# Nanobody design against a Puccinia sorghi DUF4219 domain-containing protein

Target sequence: MEKLDLIYLKLAIDSVPVLTQDNYSIWHTRILNYFDILKIKDYFLEGKGAISKDDSRNVRTILTAKIDASVHANVITHLNKDGALLIWKAIINFFASQHAN

Starting nanobody (each chain numbered sequentially): QVQLQESGGGLVQAGGSLRLSCAASGNTDTIVTSGWYRQAPGKEREFVASIDRDDDTDYADSVKGRFTISRDNAKNTVYLQMNSLKPEDTAVYYCAVLANDVLDPLKVTIYWGQGTQVTVSS

Predicted structure:
């Protein structure tokens, strides 16, 4: 991991707000920028494939740190808490279902 | 789509044992995590145990050391071995799986079995 990559990664993480009911659009944009810096954006956009265990742990940690308690209670379960992609899908589906009726 | 069928429930004396089974059918290759929940009368459904594709397990504190979850991939079946049963373990036990959606790659779905009654008498 190069020093420039570490600097950009820290800036991306710091720019991600805590997800609430009111800020999904900006949170989503900033999380995708973080995925882009890690070069794993397509994995989350496509919802399939594989990423390294280190990347999975890092994403899982950031996703759980950057959602508020109310969102956490609605999306994180004992069945998905250990999977970065599972957590991502749960968040996306929760906010998509609010538009569906 | 995934269908789940539980079996193995019944009436047992305190200190006894039961083994629950959950057979999965349908699109079983989409299953990522399997688990057991339980619901006692008048209470919310609660987590009991889970197992993922790597055989990593998790347990509720109230059952640790007494219950063991395992999987037989050839049979698409998940088991819950329940030892040292207590009256407070009395509940309907539900098998649950978290599965990737076949059509929407950004969606996951939880599927539930119908439940099997476990009654532990003093």
């Amino acid at each position: 991991m190069e020093k420039l990559d570490l600097i950009y990664l820290k800036l991306a993480i710091d720019s991600v707000p805590v997800l609430t009911q009111d800020n999904y659009s900006i949170w989503h944009t900033r999380i995708l920028n973080y995925f882009d810096i890690l070069k794993i954006k397509d994995y989350f956009l496509e919802g399939k494939g594989a990423i390294s265990k280190d990347d999975s742990r890092n994403v899982r940690t950031i996703l759980t740190a950057k959602i508020d308690a109310s969102v956490h209670a609605n999306v994180i379960t004992h069945l998905n808490k250990d999977g970065a992609l599972l957590i991502w899908k749960a968040i996306i589906n929760f906010f998509a279902s609010q538009h569906a009726n | 789509q995934v269908q789940l069928q539980e079996s193995g429930g019944g009436l047992v004396q305190a200190g006894g044992s039961l083994r629950l089974s959950c057979a999965a059918s349908g699109n079983t290759d989409t299953i990522v995590t399997s688990g057991w929940y339980r619901q006692a009368p008048g209470k919310e459904r609660e987590f009991v145990a889970s197992i993922d594709r790597d055989d990593d397990t998790d347990y509720a504190d109230s059952v640790k050391g007494r219950f063991t979850i395992s999987r037989d991939n050839a049979k698409n079946t998940v088991y819950l071995q329940m030892n040292s049963l207590k009256p407070e373990d009395t509940a309907v036990y539900y098998c649950a799986v978290l599965a990737n959606d076949v059509l929407d790659p950004l969606k996951v779905t939880i599927y539930w079995g119908q439940g099997t009654q476990v009654t532990v008498s003093s």

All structures and effects come from comparing computed models of the complex, not from measurement.

## 1. V32I

The V32I variant was predicted to lose much of its affinity. Binder Val32, in CDR1, had rested against target Leu86, but with isoleucine no reliable binding pose emerged. The original contact did not explain why one extra methylene cost so much.

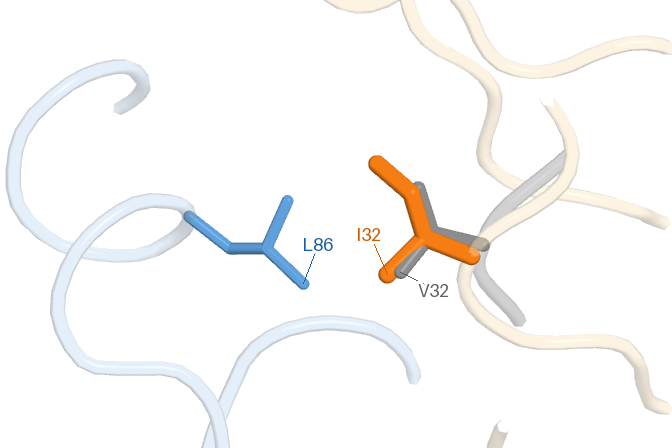
V32I beside target Leu86, with the old side chain gray, the new one orange and target residues blue. Each close-up shows one of several predicted models, with close polar atoms joined by dashes; some don't hold up in repeat predictions, and the text doesn't count them.

## 2. D29G, T30S, V32A and N100D

In models of the complex, this candidate bound about as favorably as the working design, which was retained. Binder Ala32 still met target Leu86, while positions 29 and 30 had no lasting contact before or after. In CDR3, Asp100 replaced a hydrogen bond to target Lys89 with a salt bridge, yet the set brought no net benefit.

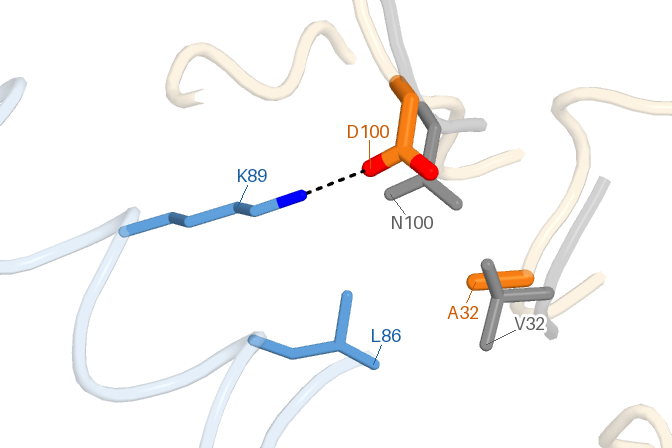
N100D and V32A with target Leu86 and Lys89.

## 3. S50V and V97W

Together, S50V and V97W sharply worsened predicted binding, leaving no dependable pose. Binder Ser50, in CDR2, had grazed target His78 and Leu79, while Val97 in CDR3 had no regular partner. Added bulk may have disturbed either the interface or the nanobody's own packing.

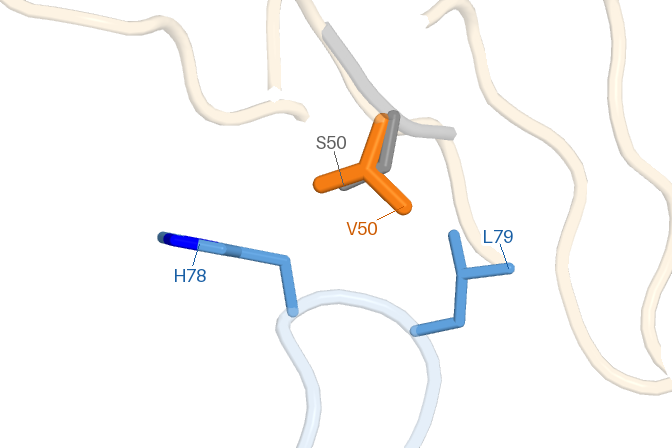
S50V overlaid on the earlier pose, near target His78 and Leu79.

## 4. S34M and L106E

This variant lost substantial predicted affinity and could not be placed reliably. Binder Ser34 had brushed target Leu79, and CDR3 Leu106 had lain loosely against target residues 44–47 and Lys89. Glutamate may have been ill suited near target Leu45 and Glu46, though the larger Met34 could also have been responsible.

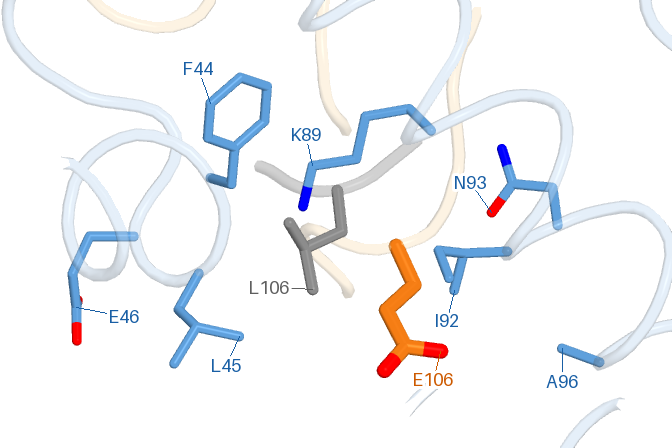
L106E with target Phe44, Leu45, Glu46 and Lys89.

## 5. V97E, L98M, L106I and I110K

When modelled, this CDR3 candidate bound far less favorably than the working design, with no trustworthy pose. Binder Leu98 had packed against target Leu79, Asn80 and Leu86, and Ile110 against Leu79; positions 97 and 106 had contributed little contact. Introducing charges while reshaping this largely hydrophobic patch plausibly disrupted it.

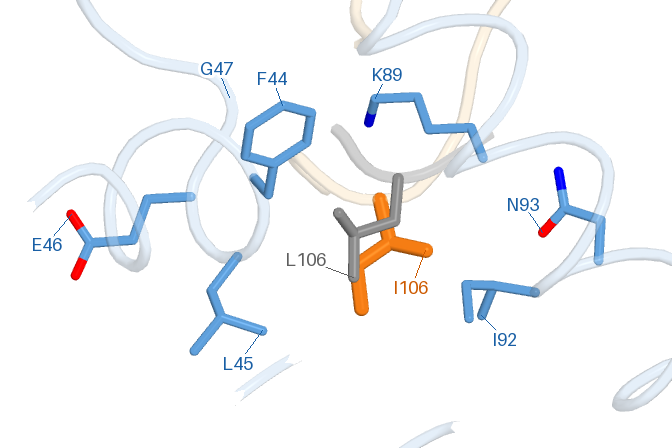
L106I with target Phe44, Leu45, Lys89 and Ile92.

## 6. G35S

The single mutation G35S greatly weakened predicted binding, and the pose became uncertain. Binder Gly35, in CDR1, had only skimmed target Leu79. Having no side chain, it may have left room that the leucine needed.

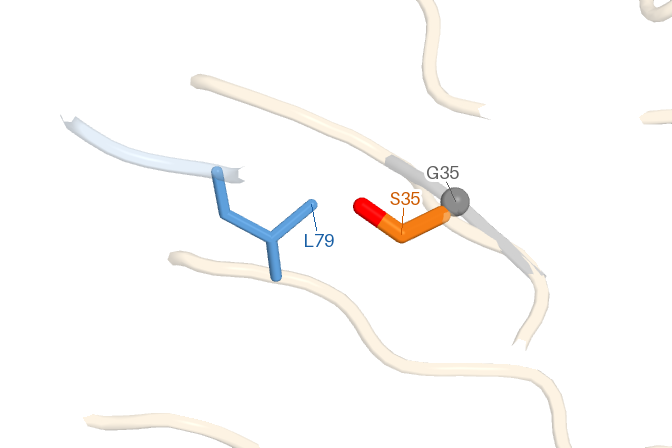
G35S overlaid on the earlier pose, beside target Leu79.

## 7. S34W, L106W, K107E and V108W

This variant suffered a large predicted loss of affinity and found no convincing pose. Binder Val108 had leaned on target Lys89, while Ser34, Leu106 and Lys107 had made glancing contacts, the last with target Asn93. Three tryptophans probably crowded the interface, although their effect was inseparable from the charge reversal.

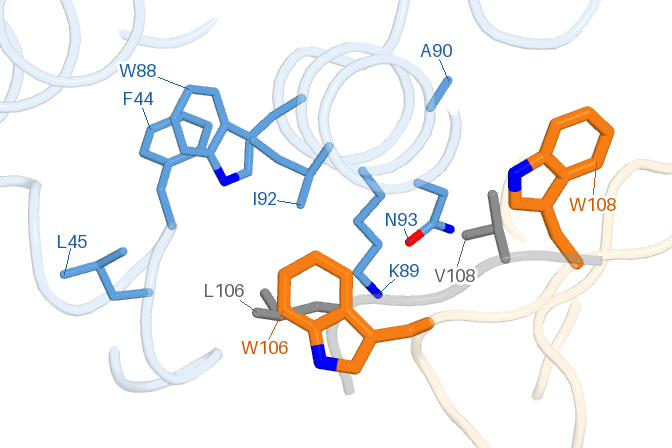
L106W and V108W with target Leu45, Trp88, Lys89 and Asn93.

## 8. S50W, D58Y, L106V and K107R

In the computed complex, this candidate bound much less favorably than the working design, and its placement was unreliable. Tyrosine removed the charge behind the salt bridge from binder Asp58, in CDR2, to target Lys81. Trp50 also added bulk near target His78 and Leu79, and two lightly engaged CDR3 residues changed, so no single cause stood out.

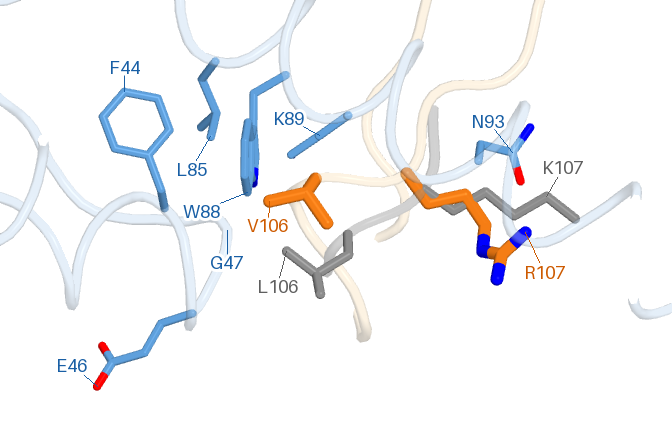
L106V and K107R overlaid on the earlier pose, near target Phe44, Lys89 and Asn93.

## 9. V108I

The conservative mutation V108I improved predicted binding and was carried forward. Binder Ile108 kept the packing against target Lys89 and added a backbone hydrogen bond to target Asn93. Binder Leu106 gained one to Asn93 too, and now nestled against target Leu45, Gly47 and Ile92. The slightly larger side chain apparently helped seat CDR3 against the helix.

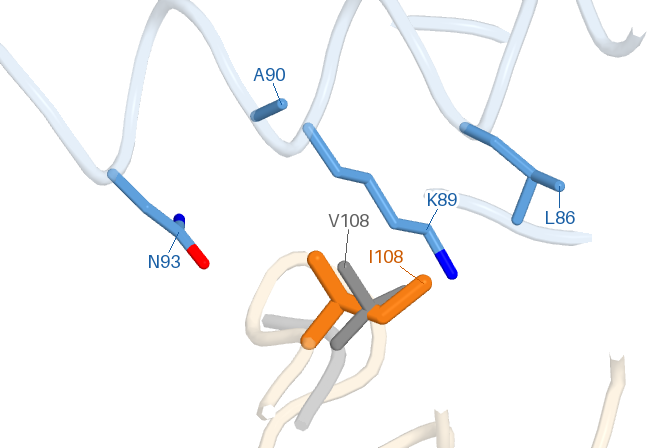
V108I with target Leu86, Lys89, Ala90 and Asn93.

## 10. D58Y and L106V

This variant was predicted to lose much of its affinity, with no credible pose. Tyr58 gave up the charge pairing with target Lys81, and Val106 shortened the side chain that had reached target Leu45, Gly47 and Ile92. Either change could have loosened the interface.

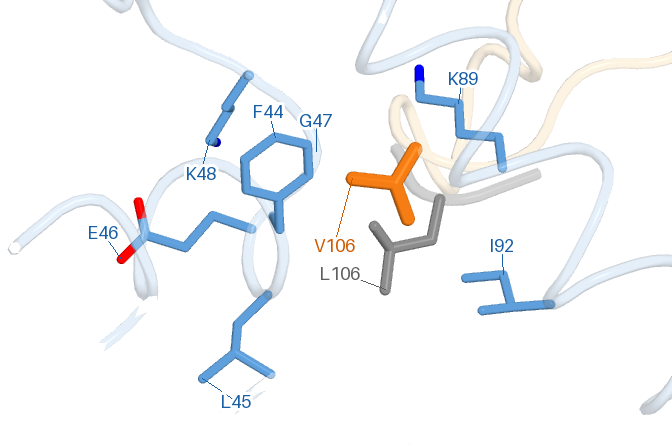
L106V overlaid on the earlier pose, near target Leu45, Gly47 and Ile92.

## 11. T30S

In the models, the T30S variant bound about as well as the working design and was not adopted. Neither threonine nor serine at this CDR1 position engaged the target consistently, so the lost methyl group probably mattered little.

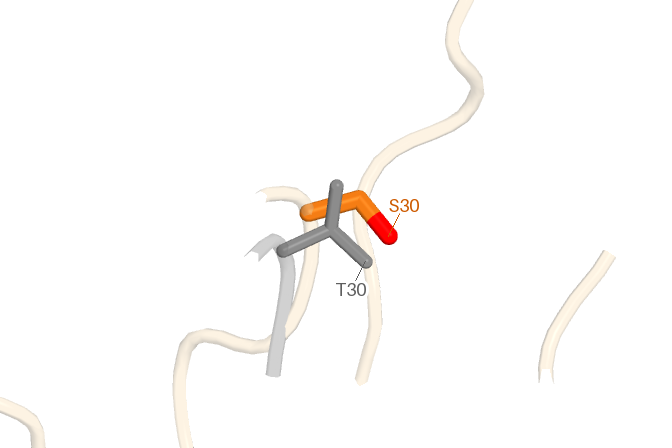
T30S, with no target residue close enough to be drawn.

## 12. L98N and N100R

The pairing of L98N with N100R severely worsened predicted binding, leaving the pose unresolved. Binder Asn98 put a polar amide where leucine had met target Leu79, Asn80 and Leu86. Arg100 brought a positive charge to a position that had hydrogen-bonded to target Lys89. Both lost hydrophobic packing and repulsion were plausible causes.

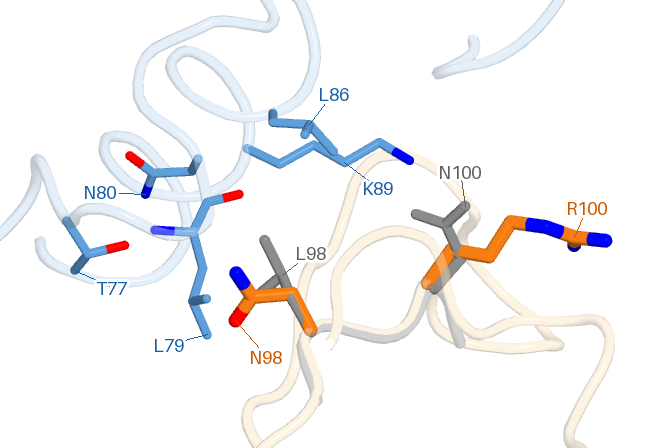
L98N and N100R overlaid on the earlier pose, near target Leu79, Asn80, Leu86 and Lys89.

## 13. T109K and I110T

This CDR3 variant gained predicted affinity and became the working design. Binder position 109 had no persistent target contact with either residue. Ile110 by now only brushed target Leu79, as did its threonine replacement. The contacts did not account for the gain.

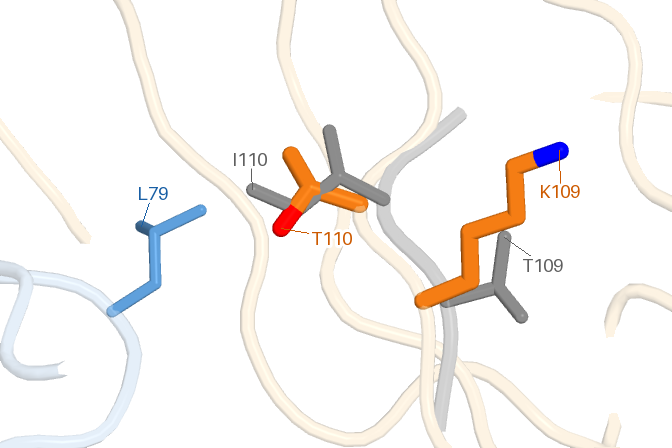
I110T and T109K with target Leu79.

## 14. D29G, T30S, V32E and D52N

The modelled complex of this candidate was more favorable than that of the working design, and all four mutations were kept. Binder Glu32 still packed against target Leu86, presumably through its methylenes. Positions 29, 30 and 52 remained without steady partners, while binder Pro105 lost its packing against target Glu46 and Gly47. No new contact explained the improvement.

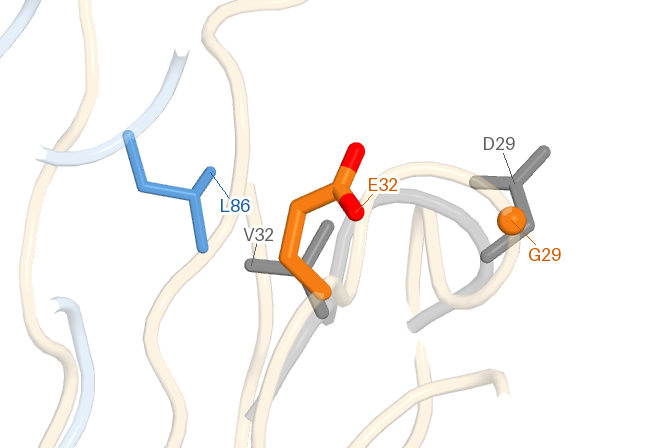
V32E and D29G with target Leu86.

## 15. S50A, D58G, P105R and L106I

These four mutations weakened predicted binding and were dropped. Binder Gly58 lost the salt bridge to target Lys81, and Ile106 lost the packing against target Leu45 and Ile92. Backbone hydrogen bonds survived from position 105 to target Lys89 and from 106 to Asn93, and Ala50 grazed target His78 and Leu79 as serine had. The lost side-chain contacts were the likeliest cause.

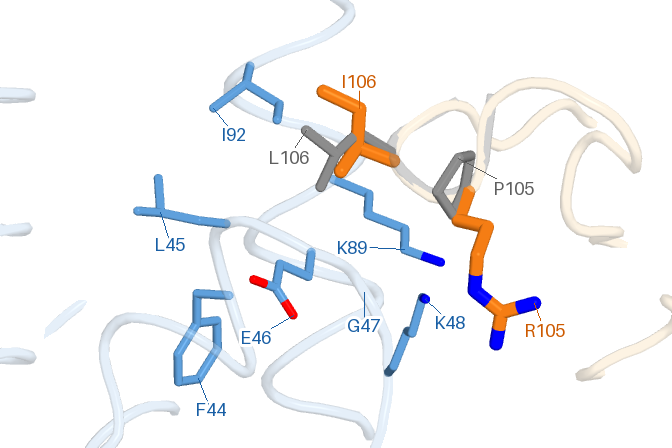
L106I and P105R with target Leu45, Lys89 and Ile92.

## 16. L98F

The L98F variant lost predicted affinity and was set aside. Binder Phe98 met the same target residues as leucine: Leu79, Asn80 and Leu86. However, binder Leu106 lost its packing against target Leu45, and Ile108 its backbone hydrogen bond to Asn93. The larger ring may have nudged the rest of CDR3 out of place.

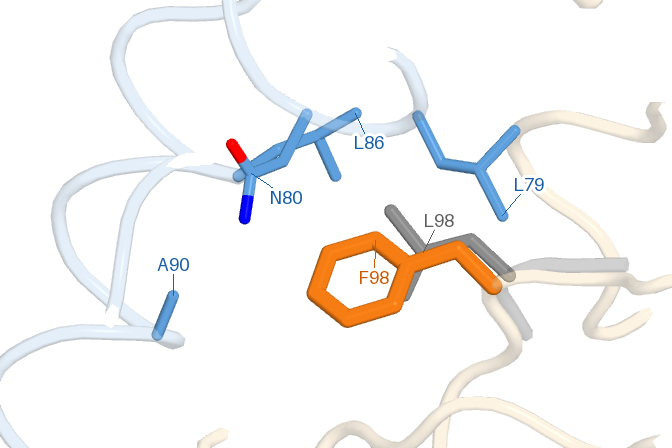
L98F with target Leu79, Asn80, Leu86 and Ala90.

## 17. G35K and L98S

In the models, this candidate bound far less favorably than the working design and had no well-defined pose. Binder Lys35 put a long, charged side chain near target Leu79, while Ser98 removed hydrophobic bulk that had covered it. Either could have spoiled the fit.

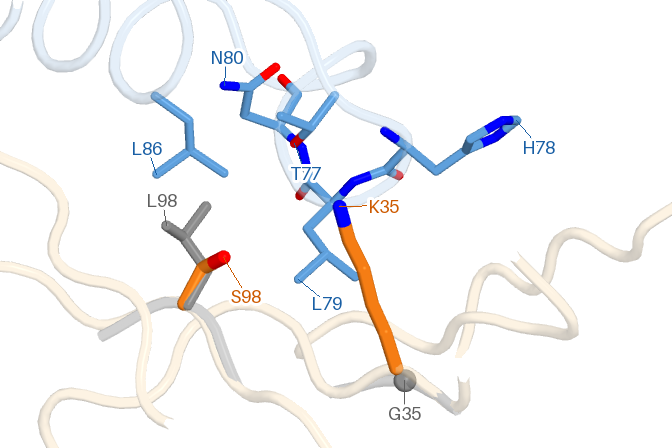
L98S and G35K overlaid on the earlier pose, near target Leu79, Asn80 and Leu86.

## Final design and target preferences

Candidate 14 was the best overall, carrying D29G, T30S, V32E, D52N, V108I, T109K and I110T. It had a confidently modelled interface and far better predicted binding than the starting nanobody.

Final sequence: QVQLQESGGGLVQAGGSLRLSCAASGNTGSIETSGWYRQAPGKEREFVASINRDDDTDYADSVKGRFTISRDNAKNTVYLQMNSLKPEDTAVYYCAVLANDVLDPLKIKTYWGQGTQVTVSS

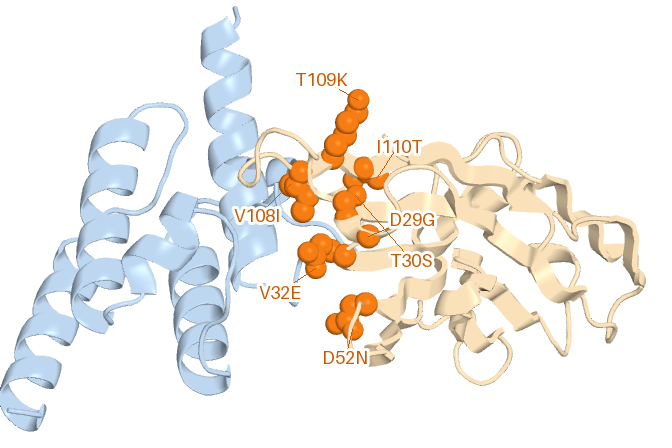
The final complex, with the target pale blue, the binder pale orange and side chains that differ from the start as orange spheres.

The predictions favored close hydrophobic packing around the target's His78–Lys81 loop. Binder Thr33, Tyr37 and Leu98 surrounded Leu79, with Thr33 also hydrogen-bonding to its backbone. Binder Phe47 met His78, and Asp58 supplied a negative partner for Lys81. Target Leu86 was covered by binder Leu98 and position 32, where valine, alanine or glutamate fitted but isoleucine did not.

Along the target's Lys89–Asn93 helical stretch, the models favored isoleucine over valine at binder position 108, and leucine at 106 to reach target Leu45 and Ile92. Both residues made backbone hydrogen bonds to Asn93, as binder Pro105 did to Lys89. That lysine also accepted asparagine or aspartate at binder position 100.

The predictions argued against adding a side chain at binder Gly35 or an aromatic ring at 98. Every candidate that replaced Asp58, Leu98 or Leu106, or enlarged Ser34 or Ser50, also fared worse, though only L98F was tested alone. Outside the main contacts, binder positions 29, 30, 52 and 109 left the most apparent room for variation.